Side-chain changes in a minibinder against UPF0235 protein ENN85_05620

The target is the UPF0235 protein ENN85_05620 from Methanomicrobiales, or possibly one domain of it: MFAQAIQEDETGAIISLDVSPGARKDRFPAGYNEWRKSISCQIRAPPVEGKANKAIQAAVASALGVPKADVAIISGATSSQKRVRIEMMTKDEVIARLSPAFAPGHAP

The starting design is a 66-residue minibinder: SFMPLVERVQAEIQREFGLTDAESEALRAELEDYGRRAEARPIRVIYEHLRGKAERVADVIVEERQ

Predicted starting complex, target first:
């Protein structure tokens, strides 16, 4: 269940991501990886740290309806396994906003 | 209150990123909004969180100059 990818701390919700750079289009959420307990994130940007991280921030912000500046990459700077914090949002709020994309019969 | 922290961070980021006065005022507006959202929640806003937010806002501002 995708909710297992979501944690929180004092300042916001934390989402574990499984990032696929160099994709044909940006897509988040792009599915859930159960054994990594991570939500998949596809980005067109190449696997160049600065470009990939900016694309991730934009895709996640768009999906959650928050400013890009509210999305902080907090770990995994050089890894496909990344964690992002969504400033001022709780775990339950993130789950609610992402749930339509994981509903039966819906595709992101 | 939260405003002295906003003013300190605004000045630091304007200087470090070379923001114009207009860009710095846009940054201040974002930080004030961030503080208002924090007050509505059980989250304490501290210098490091505000500074991180301000850096990301400034980065977006500079990126959008083209």
């Amino acid at each position: 269940m995708f909710a297992q990818a979501i944690q929180e701390d004092e300042t916001g919700a934390i989402i574990s991501l499984d990032v696929s750079p160099g994709a044909r289009k940006d897509r988040f959420p792009a599915g859930y990886n159960e054994w990594r307990k991570s939500i998949s994130c596809q980005i067109r940007a190449p696997p160049v740290e600065g470009k990939a991280n900016k694309a991730i921030q934009a895709a996640v912000a768009s999906a959650l309806g928050v400013p890009k500046a509210d999305v902080a990459i907090i770990s995994g700077a050089t890894s496909s396994q990344k964690r992002v914090r969504i400033e001022m949002m709780t775990k339950d709020e993130v789950i609610a906003r992402l749930s339509p994309a994981f509903a039966p019969g819906h595709a992101p | 209150s939260f405003m002295p922290l906003v003013e300190r961070v605004q000045a630091e980021i304007q200087r470090e990123f070379g923001l114009t006065d207009a860009e710095s005022e846009a940054l201040r507006a974002e930080l004030e909004d961030y503080g208002r959202r924090a007050e509505a929640r059980p989250i304490r806003v501290i210098y490091e969180h505000l500074r991180g937010k301000a850096e990301r806002v400034a980065d977006v501002i500079v990126e959008e100059r083209q």

All structures and outcomes here are computed, and none of the estimated effects on binding has been tested by experiment.

The site combines a small nonpolar patch with several acidic side chains. On one side, the target's loop residue Met88 lies near Glu10 and Thr11 of another loop, with Glu93 on a helix close by. On the other are the helical residues Ala69 and Asp70, along with Ala72 and Glu87 on strands.

The binder meets this surface with its second and third helices and the loop between them. Its Tyr34, Ala38, Arg41 and Ile43 gather around the target's Met88, and its His49 rests on Thr11. Salt bridges run from the binder's Arg37 and Lys53 to Asp70, from Arg41 to Glu93, and from Arg56 to Glu87. Each candidate is made from the running best, initially the starting design, and compared with it.

1. Tyr34→Glu scores below the starting design. On the binder's second helix, the tyrosine lies against the target's Glu87 and Met88 and hydrogen-bonds to Glu87. Glutamate removes the ring and brings a negative charge up to an acidic residue, and either could be costly. The candidate has no reliably modeled pose, so its own contacts cannot be read, and Tyr34 stays.

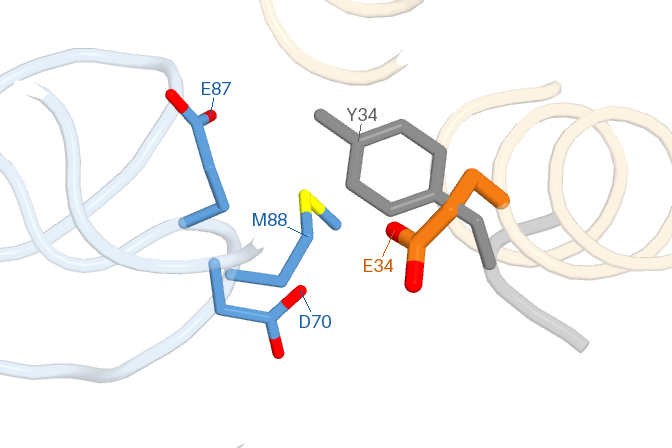
Tyr34→Glu near the target's Asp70, Glu87 and Met88, with the old side chain in gray, the new one in orange and target residues in blue. The close-ups each come from a single predicted structure, whose polar contacts are dashed; the description keeps to bonds found in a majority of the models.

2. Ile43→Leu gives a poorer predicted binder. The isoleucine sits in the binder's loop and fits against the target's Glu10, Thr11 and Met88. Leucine is just as large and similarly nonpolar, but it branches one carbon farther from the backbone. With no convincing placement for the candidate, I can only infer that shape matters here as well as hydrophobicity.

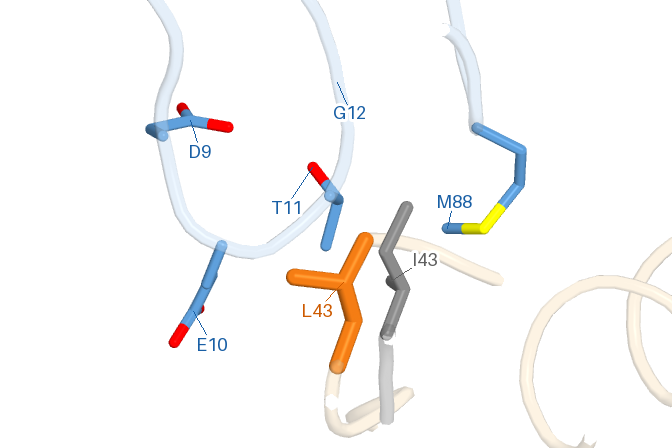
Ile43→Leu beside the target's Asp9, Glu10, Thr11, Gly12 and Met88.

3. Ile43→Leu together with Asp59→Glu also falls below the running best. The binder's Asp59, on the third helix, has no consistent contact with the target, and glutamate merely lengthens it while keeping the charge. The docking is again uncertain. Since the leucine is unfavorable alone, it could account for the result, and all we learn of Glu59 is that it does not rescue the candidate.

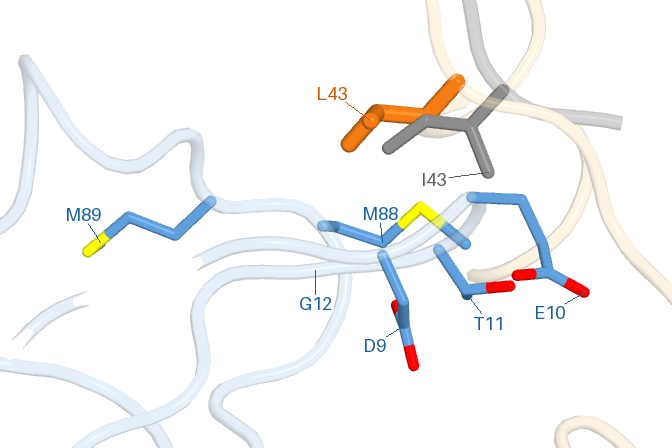
The Ile43→Leu change of this pair, with the target's Asp9 to Gly12, Met88 and Met89.

4. Arg41→Tyr is expected to reduce affinity. On the second helix, the binder's arginine lies along the target's Met88, donates a hydrogen bond to that residue's backbone and pairs with Glu93. Tyrosine cannot form the salt bridge and replaces a flexible chain with a rigid ring. No dependable pose emerges, which suggests that this ring finds nothing to make up for the arginine's contacts.

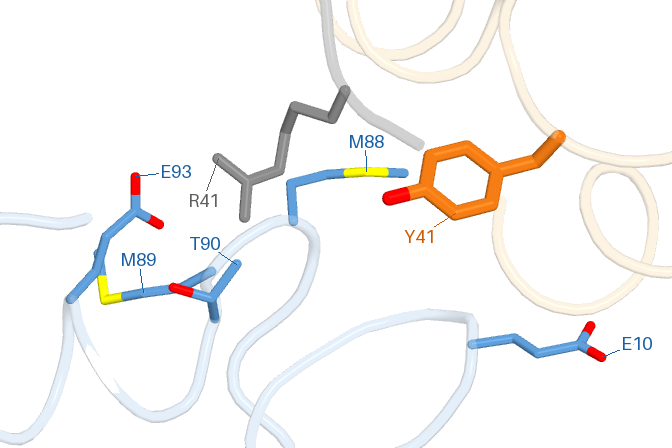
Arg41→Tyr overlaid on the earlier design's pose, near the target's Glu10, Met88, Met89, Thr90 and Glu93.

5. With Lys53→Glu, the candidate scores below the running best. The lysine projects from the binder's third helix, crosses the target's Ala69 and forms a salt bridge with Asp70. Reversing the charge would turn that attraction into repulsion, with Glu87 also nearby. This is a plausible reading, although the new complex is too uncertain to confirm it.

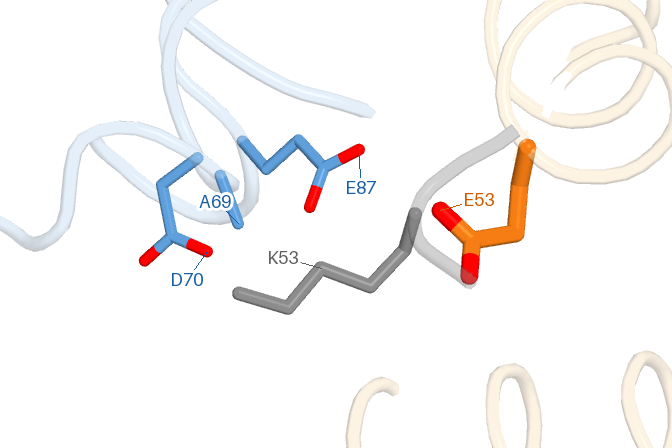
Lys53→Glu with the target's Ala69, Asp70 and Glu87.

6. Asp59→Trp makes a poorer predicted binder. The binder's aspartate has no steady partner on the target, so no obvious interaction is removed, yet the candidate cannot be placed with confidence. The contacts do not explain this. A bulky aromatic group may simply suit this spot on the third helix less well than a small charged one.

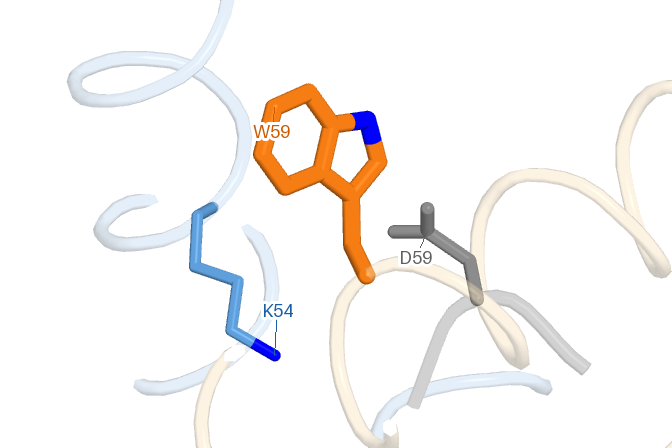
Asp59→Trp and the target's Lys54.

7. Arg37→Asn lowers the predicted affinity. From the second helix, the binder's arginine reaches across to form a salt bridge with the target's Asp70. Asparagine can still make hydrogen bonds, but it is neutral and much shorter. The pose becomes unreliable, probably because this position needs reach, positive charge or both.

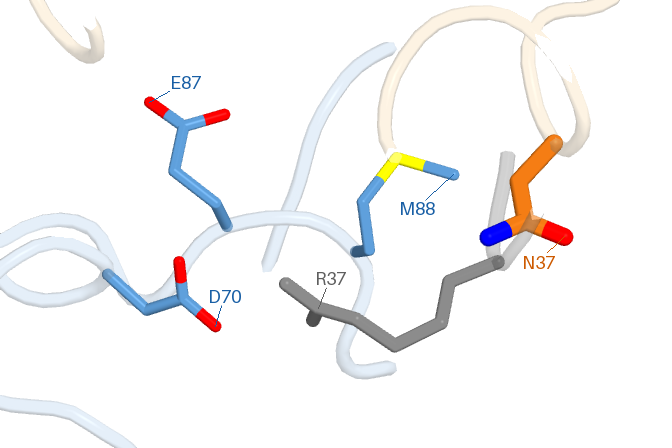
Arg37→Asn near the target's Asp70, Glu87 and Met88.

8. Ile43→Met with Val57→Lys scores below the running best. In the binder's loop, methionine replaces the branched side chain against the target's Glu10, Thr11 and Met88 with a flexible, unbranched one. On the third helix, lysine puts a charge where valine only grazes the target's Ala69. There is no trustworthy pose, and the two effects cannot be separated, though the result agrees with a preference for isoleucine at 43.

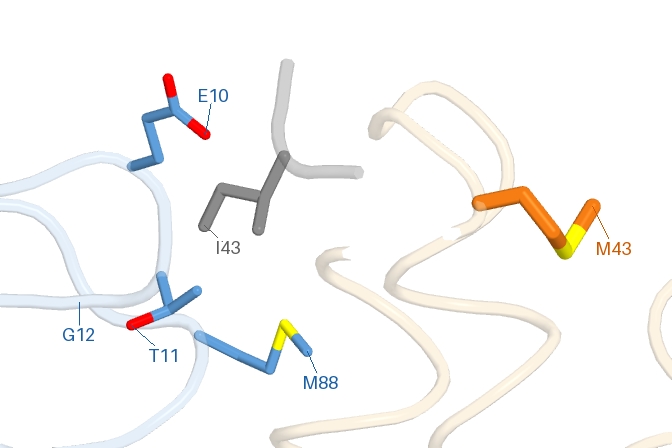
The Ile43→Met change laid onto the earlier design's pose, with the target's Glu10, Thr11, Gly12 and Met88.

9. Lys53→Ala is expected to weaken binding. Alanine suits a helix and introduces no repulsion, but it is too short to cover the target's Ala69 as lysine does, and it cannot pair with Asp70. The candidate has no well-defined position on the target. Taken with the glutamate result, this suggests that the binder's position 53 has to contribute a contact, and that avoiding a negative charge is not enough.

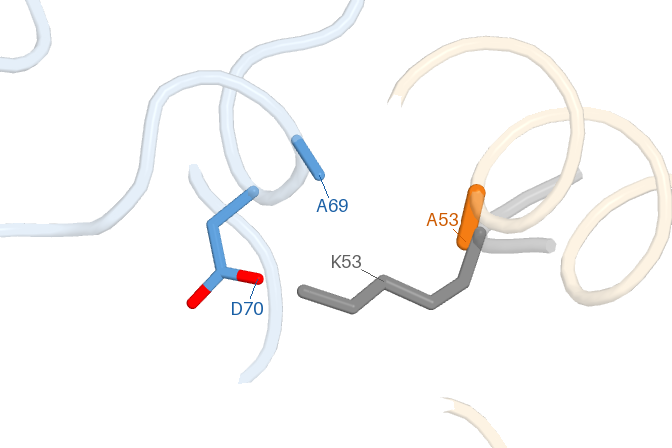
Lys53→Ala opposite the target's Ala69 and Asp70.

10. Arg37→Glu with Arg44→Met yields a poorer predicted binder. The first change puts an acid in place of the arginine that pairs with the target's Asp70. The second removes a charge from the binder's loop, where Arg44 only brushes the target's Glu10 and Thr11. The docking is unresolved. Given the asparagine result, I suspect position 37, but this pair does not isolate it.

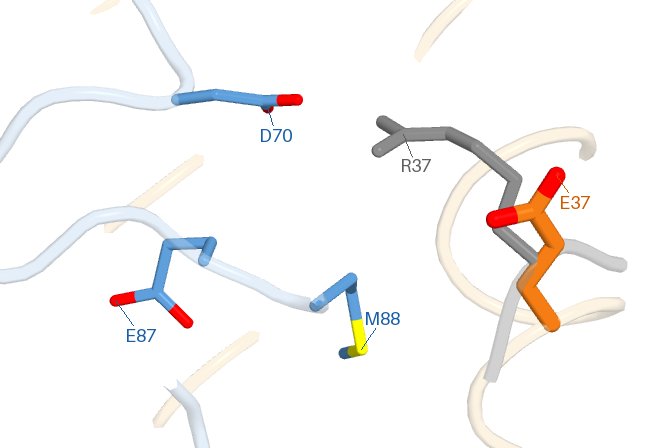
The Arg37→Glu change superimposed on the earlier design's pose, with the target's Asp70, Glu87 and Met88.

11. Arg41→Phe scores about level with the running best. The hydrogen bond and salt bridge of the binder's arginine are gone, and the ring instead settles against the target's Glu10, Thr11, Gly12, Met88, Met89 and Thr90. The pose shifts as well. The binder's Arg37 gains hydrogen bonds to the backbone of Glu87 and Met88, and His49 reaches Met88, while Ile43 leaves Thr11 and Met88 and Lys53 leaves Ala69. Gains and losses appear to cancel, so the change is not kept. Tyrosine's extra hydroxyl may be what prevents it from doing the same.

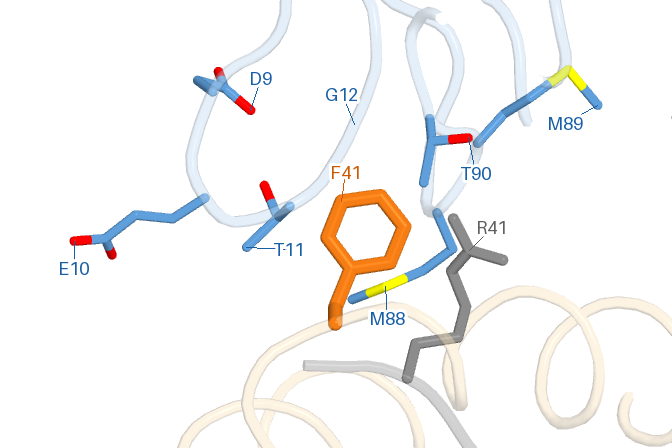
Arg41→Phe among the target's Asp9 to Gly12 and Met88 to Thr90.

12. Arg41→Trp is a poorer predicted binder than the starting design, which remains the running best. Like the other rings, tryptophan gives up the arginine's salt bridge to the target's Glu93, and like tyrosine it leaves the pose in doubt. The space between the target's two loops may accept a plain phenyl ring but not a larger or more polar one.

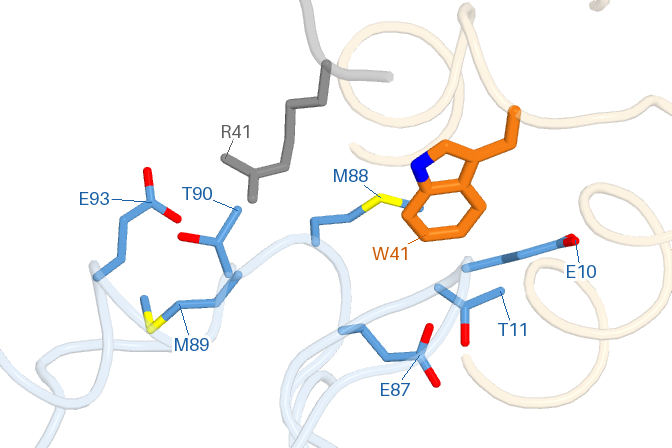
Arg41→Trp overlaid on the earlier design's pose, with the target's Glu10, Thr11, Glu87 to Thr90 and Glu93.

13. Arg56→His is expected to reduce affinity. This arginine on the binder's third helix lies over the target's Ala69 and Ala72, hydrogen-bonds to the Ala69 backbone and forms a salt bridge with Glu87. Histidine is shorter and mostly neutral, so it is unlikely to span those partners. No credible pose is found, and Arg56 stays.

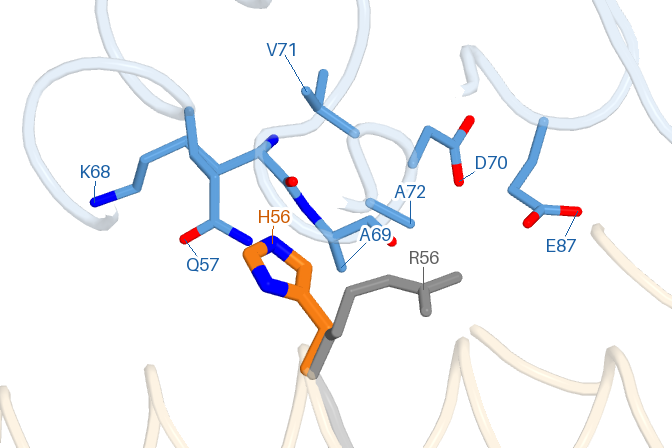
Arg56→His laid onto the earlier design's pose, near the target's Gln57, Lys68 to Ala72 and Glu87.

14. Arg44→Pro with Lys53→Arg scores above the running best. The binder's Arg53 keeps the lysine's contacts with the target's Ala69 and Asp70, and its broad guanidinium group adds a hydrogen bond to the Ala69 backbone and a salt bridge to Glu87. Pro44 rests against the target's Glu10, which the old arginine hardly reached, and may also stiffen the loop. Elsewhere, the binder's Tyr34 loses its hydrogen bond to Glu87, Ala38 comes off Met88, and Arg56 no longer lies on Ala69. Either change could be responsible for the gain, and both are carried forward.

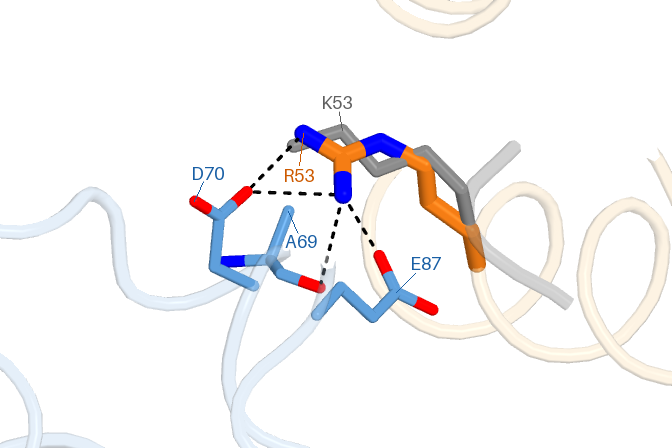
The Lys53→Arg change of this pair, with the target's Ala69, Asp70 and Glu87.

15. Val60→Glu gives a far better predicted binder and becomes the running best. The valine, on the binder's third helix, has no steady contact with the target, and the glutamate only just reaches the target's Lys68. So slight a contact does not explain so large a gain. Attraction to the lysine at a distance may help, as may replacing valine with a residue better suited to a helix, but both are conjecture.

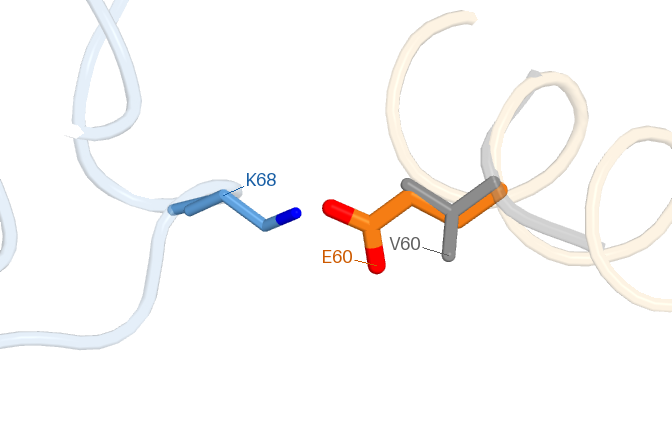
Val60→Glu and the target's Lys68.

16. Arg53→Tyr is expected to enhance affinity over the running best and is kept. The binder gives up this position's salt bridges to the target's Asp70 and Glu87, while the ring maintains the contact with Ala69. The binder's Tyr34 recovers its hydrogen bond to Glu87 and Arg56 returns to Ala69, although Pro44 loses a contact it has by now made with Thr11. Positive charge at 53 is therefore dispensable in this background. Across lysine, glutamate, alanine, arginine and tyrosine, the likeliest requirement is a large, non-acidic side chain that covers Ala69.

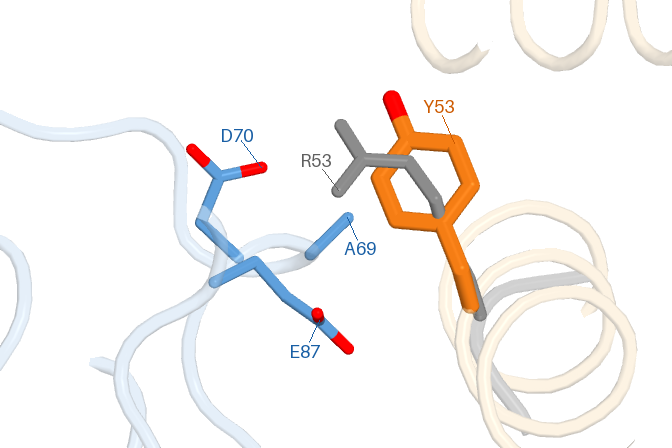
Arg53→Tyr beside the target's Ala69, Asp70 and Glu87.

17. Pro42→Gly with His49→Tyr scores above the running best, and both changes go forward. By this stage the binder's His49, on the third helix, touches and hydrogen-bonds to the target's Thr11 and Arg85. Tyrosine keeps only the packing on Arg85, a side chain that generally pairs well with an aromatic face. Neither proline nor glycine at the binder's position 42 has a lasting target contact, but glycine may let the loop adjust, and Pro44 does regain Thr11. The credit cannot be divided between the two changes.

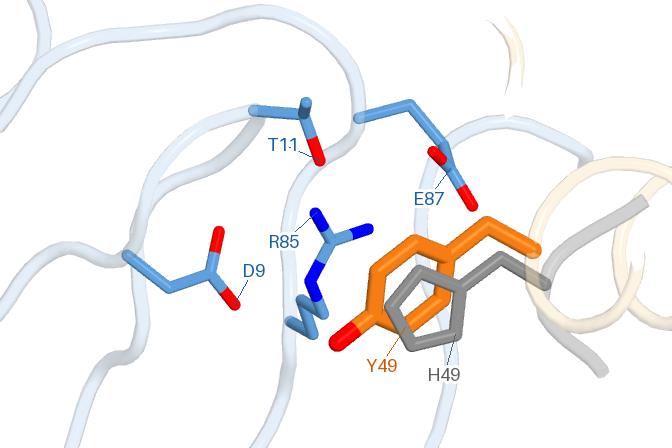
The His49→Tyr change of this pair, with the target's Asp9, Thr11, Arg85 and Glu87.

18. Pro44→Glu with Tyr49→Asp makes a far poorer predicted binder, and neither change is kept. The binder's loop loses the proline's contacts with the target's Glu10 and Thr11, and Glu44 finds no steady partner. Asp49 does not pair with the target's Arg85, despite the opposite charge, and merely skims Thr11. The binder's Glu60 gains contact with Lys68 and a hydrogen bond to the Ala69 backbone, which is not enough to compensate. Lost packing and added negative charge near an acidic surface probably both count, though neither change is tested alone.

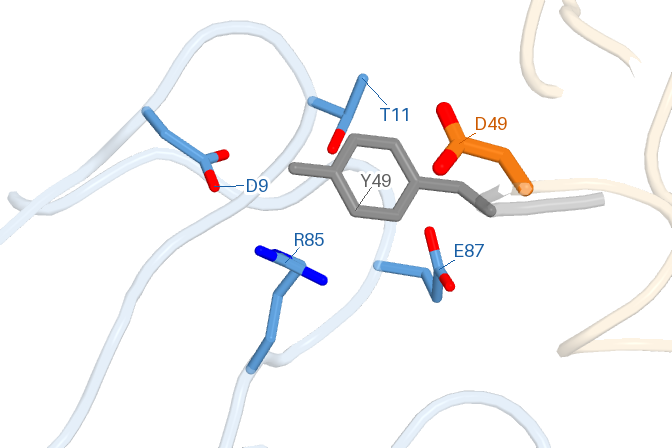
The Tyr49→Asp change of this pair, near the target's Asp9, Thr11, Arg85 and Glu87.

The best design overall is candidate 17, which differs from the start by Pro42→Gly, Arg44→Pro, His49→Tyr, Lys53→Tyr and Val60→Glu. It scores far above the starting design, and its interface is predicted with confidence.

Its sequence is: SFMPLVERVQAEIQREFGLTDAESEALRAELEDYGRRAEARGIPVIYEYLRGYAERVADEIVEERQ

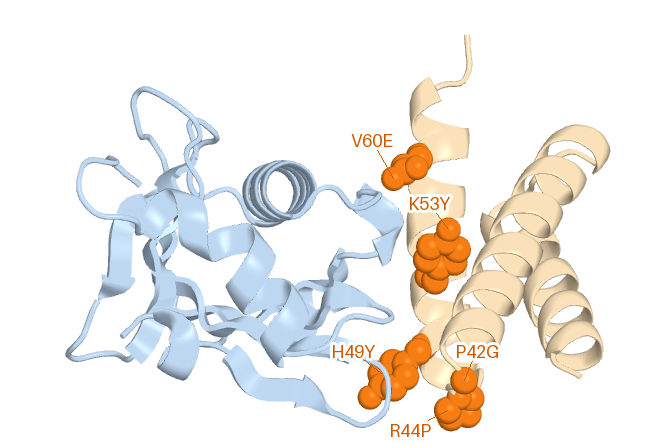
The final complex, with the target in pale blue, the binder in pale orange and the side chains that differ from the start as orange spheres.

The predictions favor a binder that encloses the target's Met88 and places arginines against the surrounding acids. In the final model, the binder's Tyr34, Arg37, Ala38, Arg41 and Ile43 all touch Met88. Position 34 is best served by tyrosine, which also hydrogen-bonds to Glu87, and position 43 by isoleucine. Arg37, Arg41 and Arg56 pair with the target's Asp70, Glu93 and Glu87, and the last two of these arginines also hydrogen-bond to the target's backbone. Phenylalanine at 41 is an even trade in the starting design, with a shifted pose.

Around that core, the models prefer ring-shaped side chains that cover the target: Tyr53 on Ala69, Tyr49 on Arg85, and Pro44 on Glu10 and Thr11. The evidence for the last two, and for Gly42, comes only from paired changes. Farther along the third helix, glutamate at 60 is strongly favored for reasons the contacts leave open, and the binder's Glu63 forms a salt bridge with the target's Lys54.

The predictions argue against acids at the binder's positions 34 and 53 and, on the evidence of paired changes, at 37, 44 and 49. They also disfavor shorter side chains at 37, 53 and 56, tyrosine or tryptophan at 41, tryptophan at 59, and even the modest step from isoleucine to leucine at 43.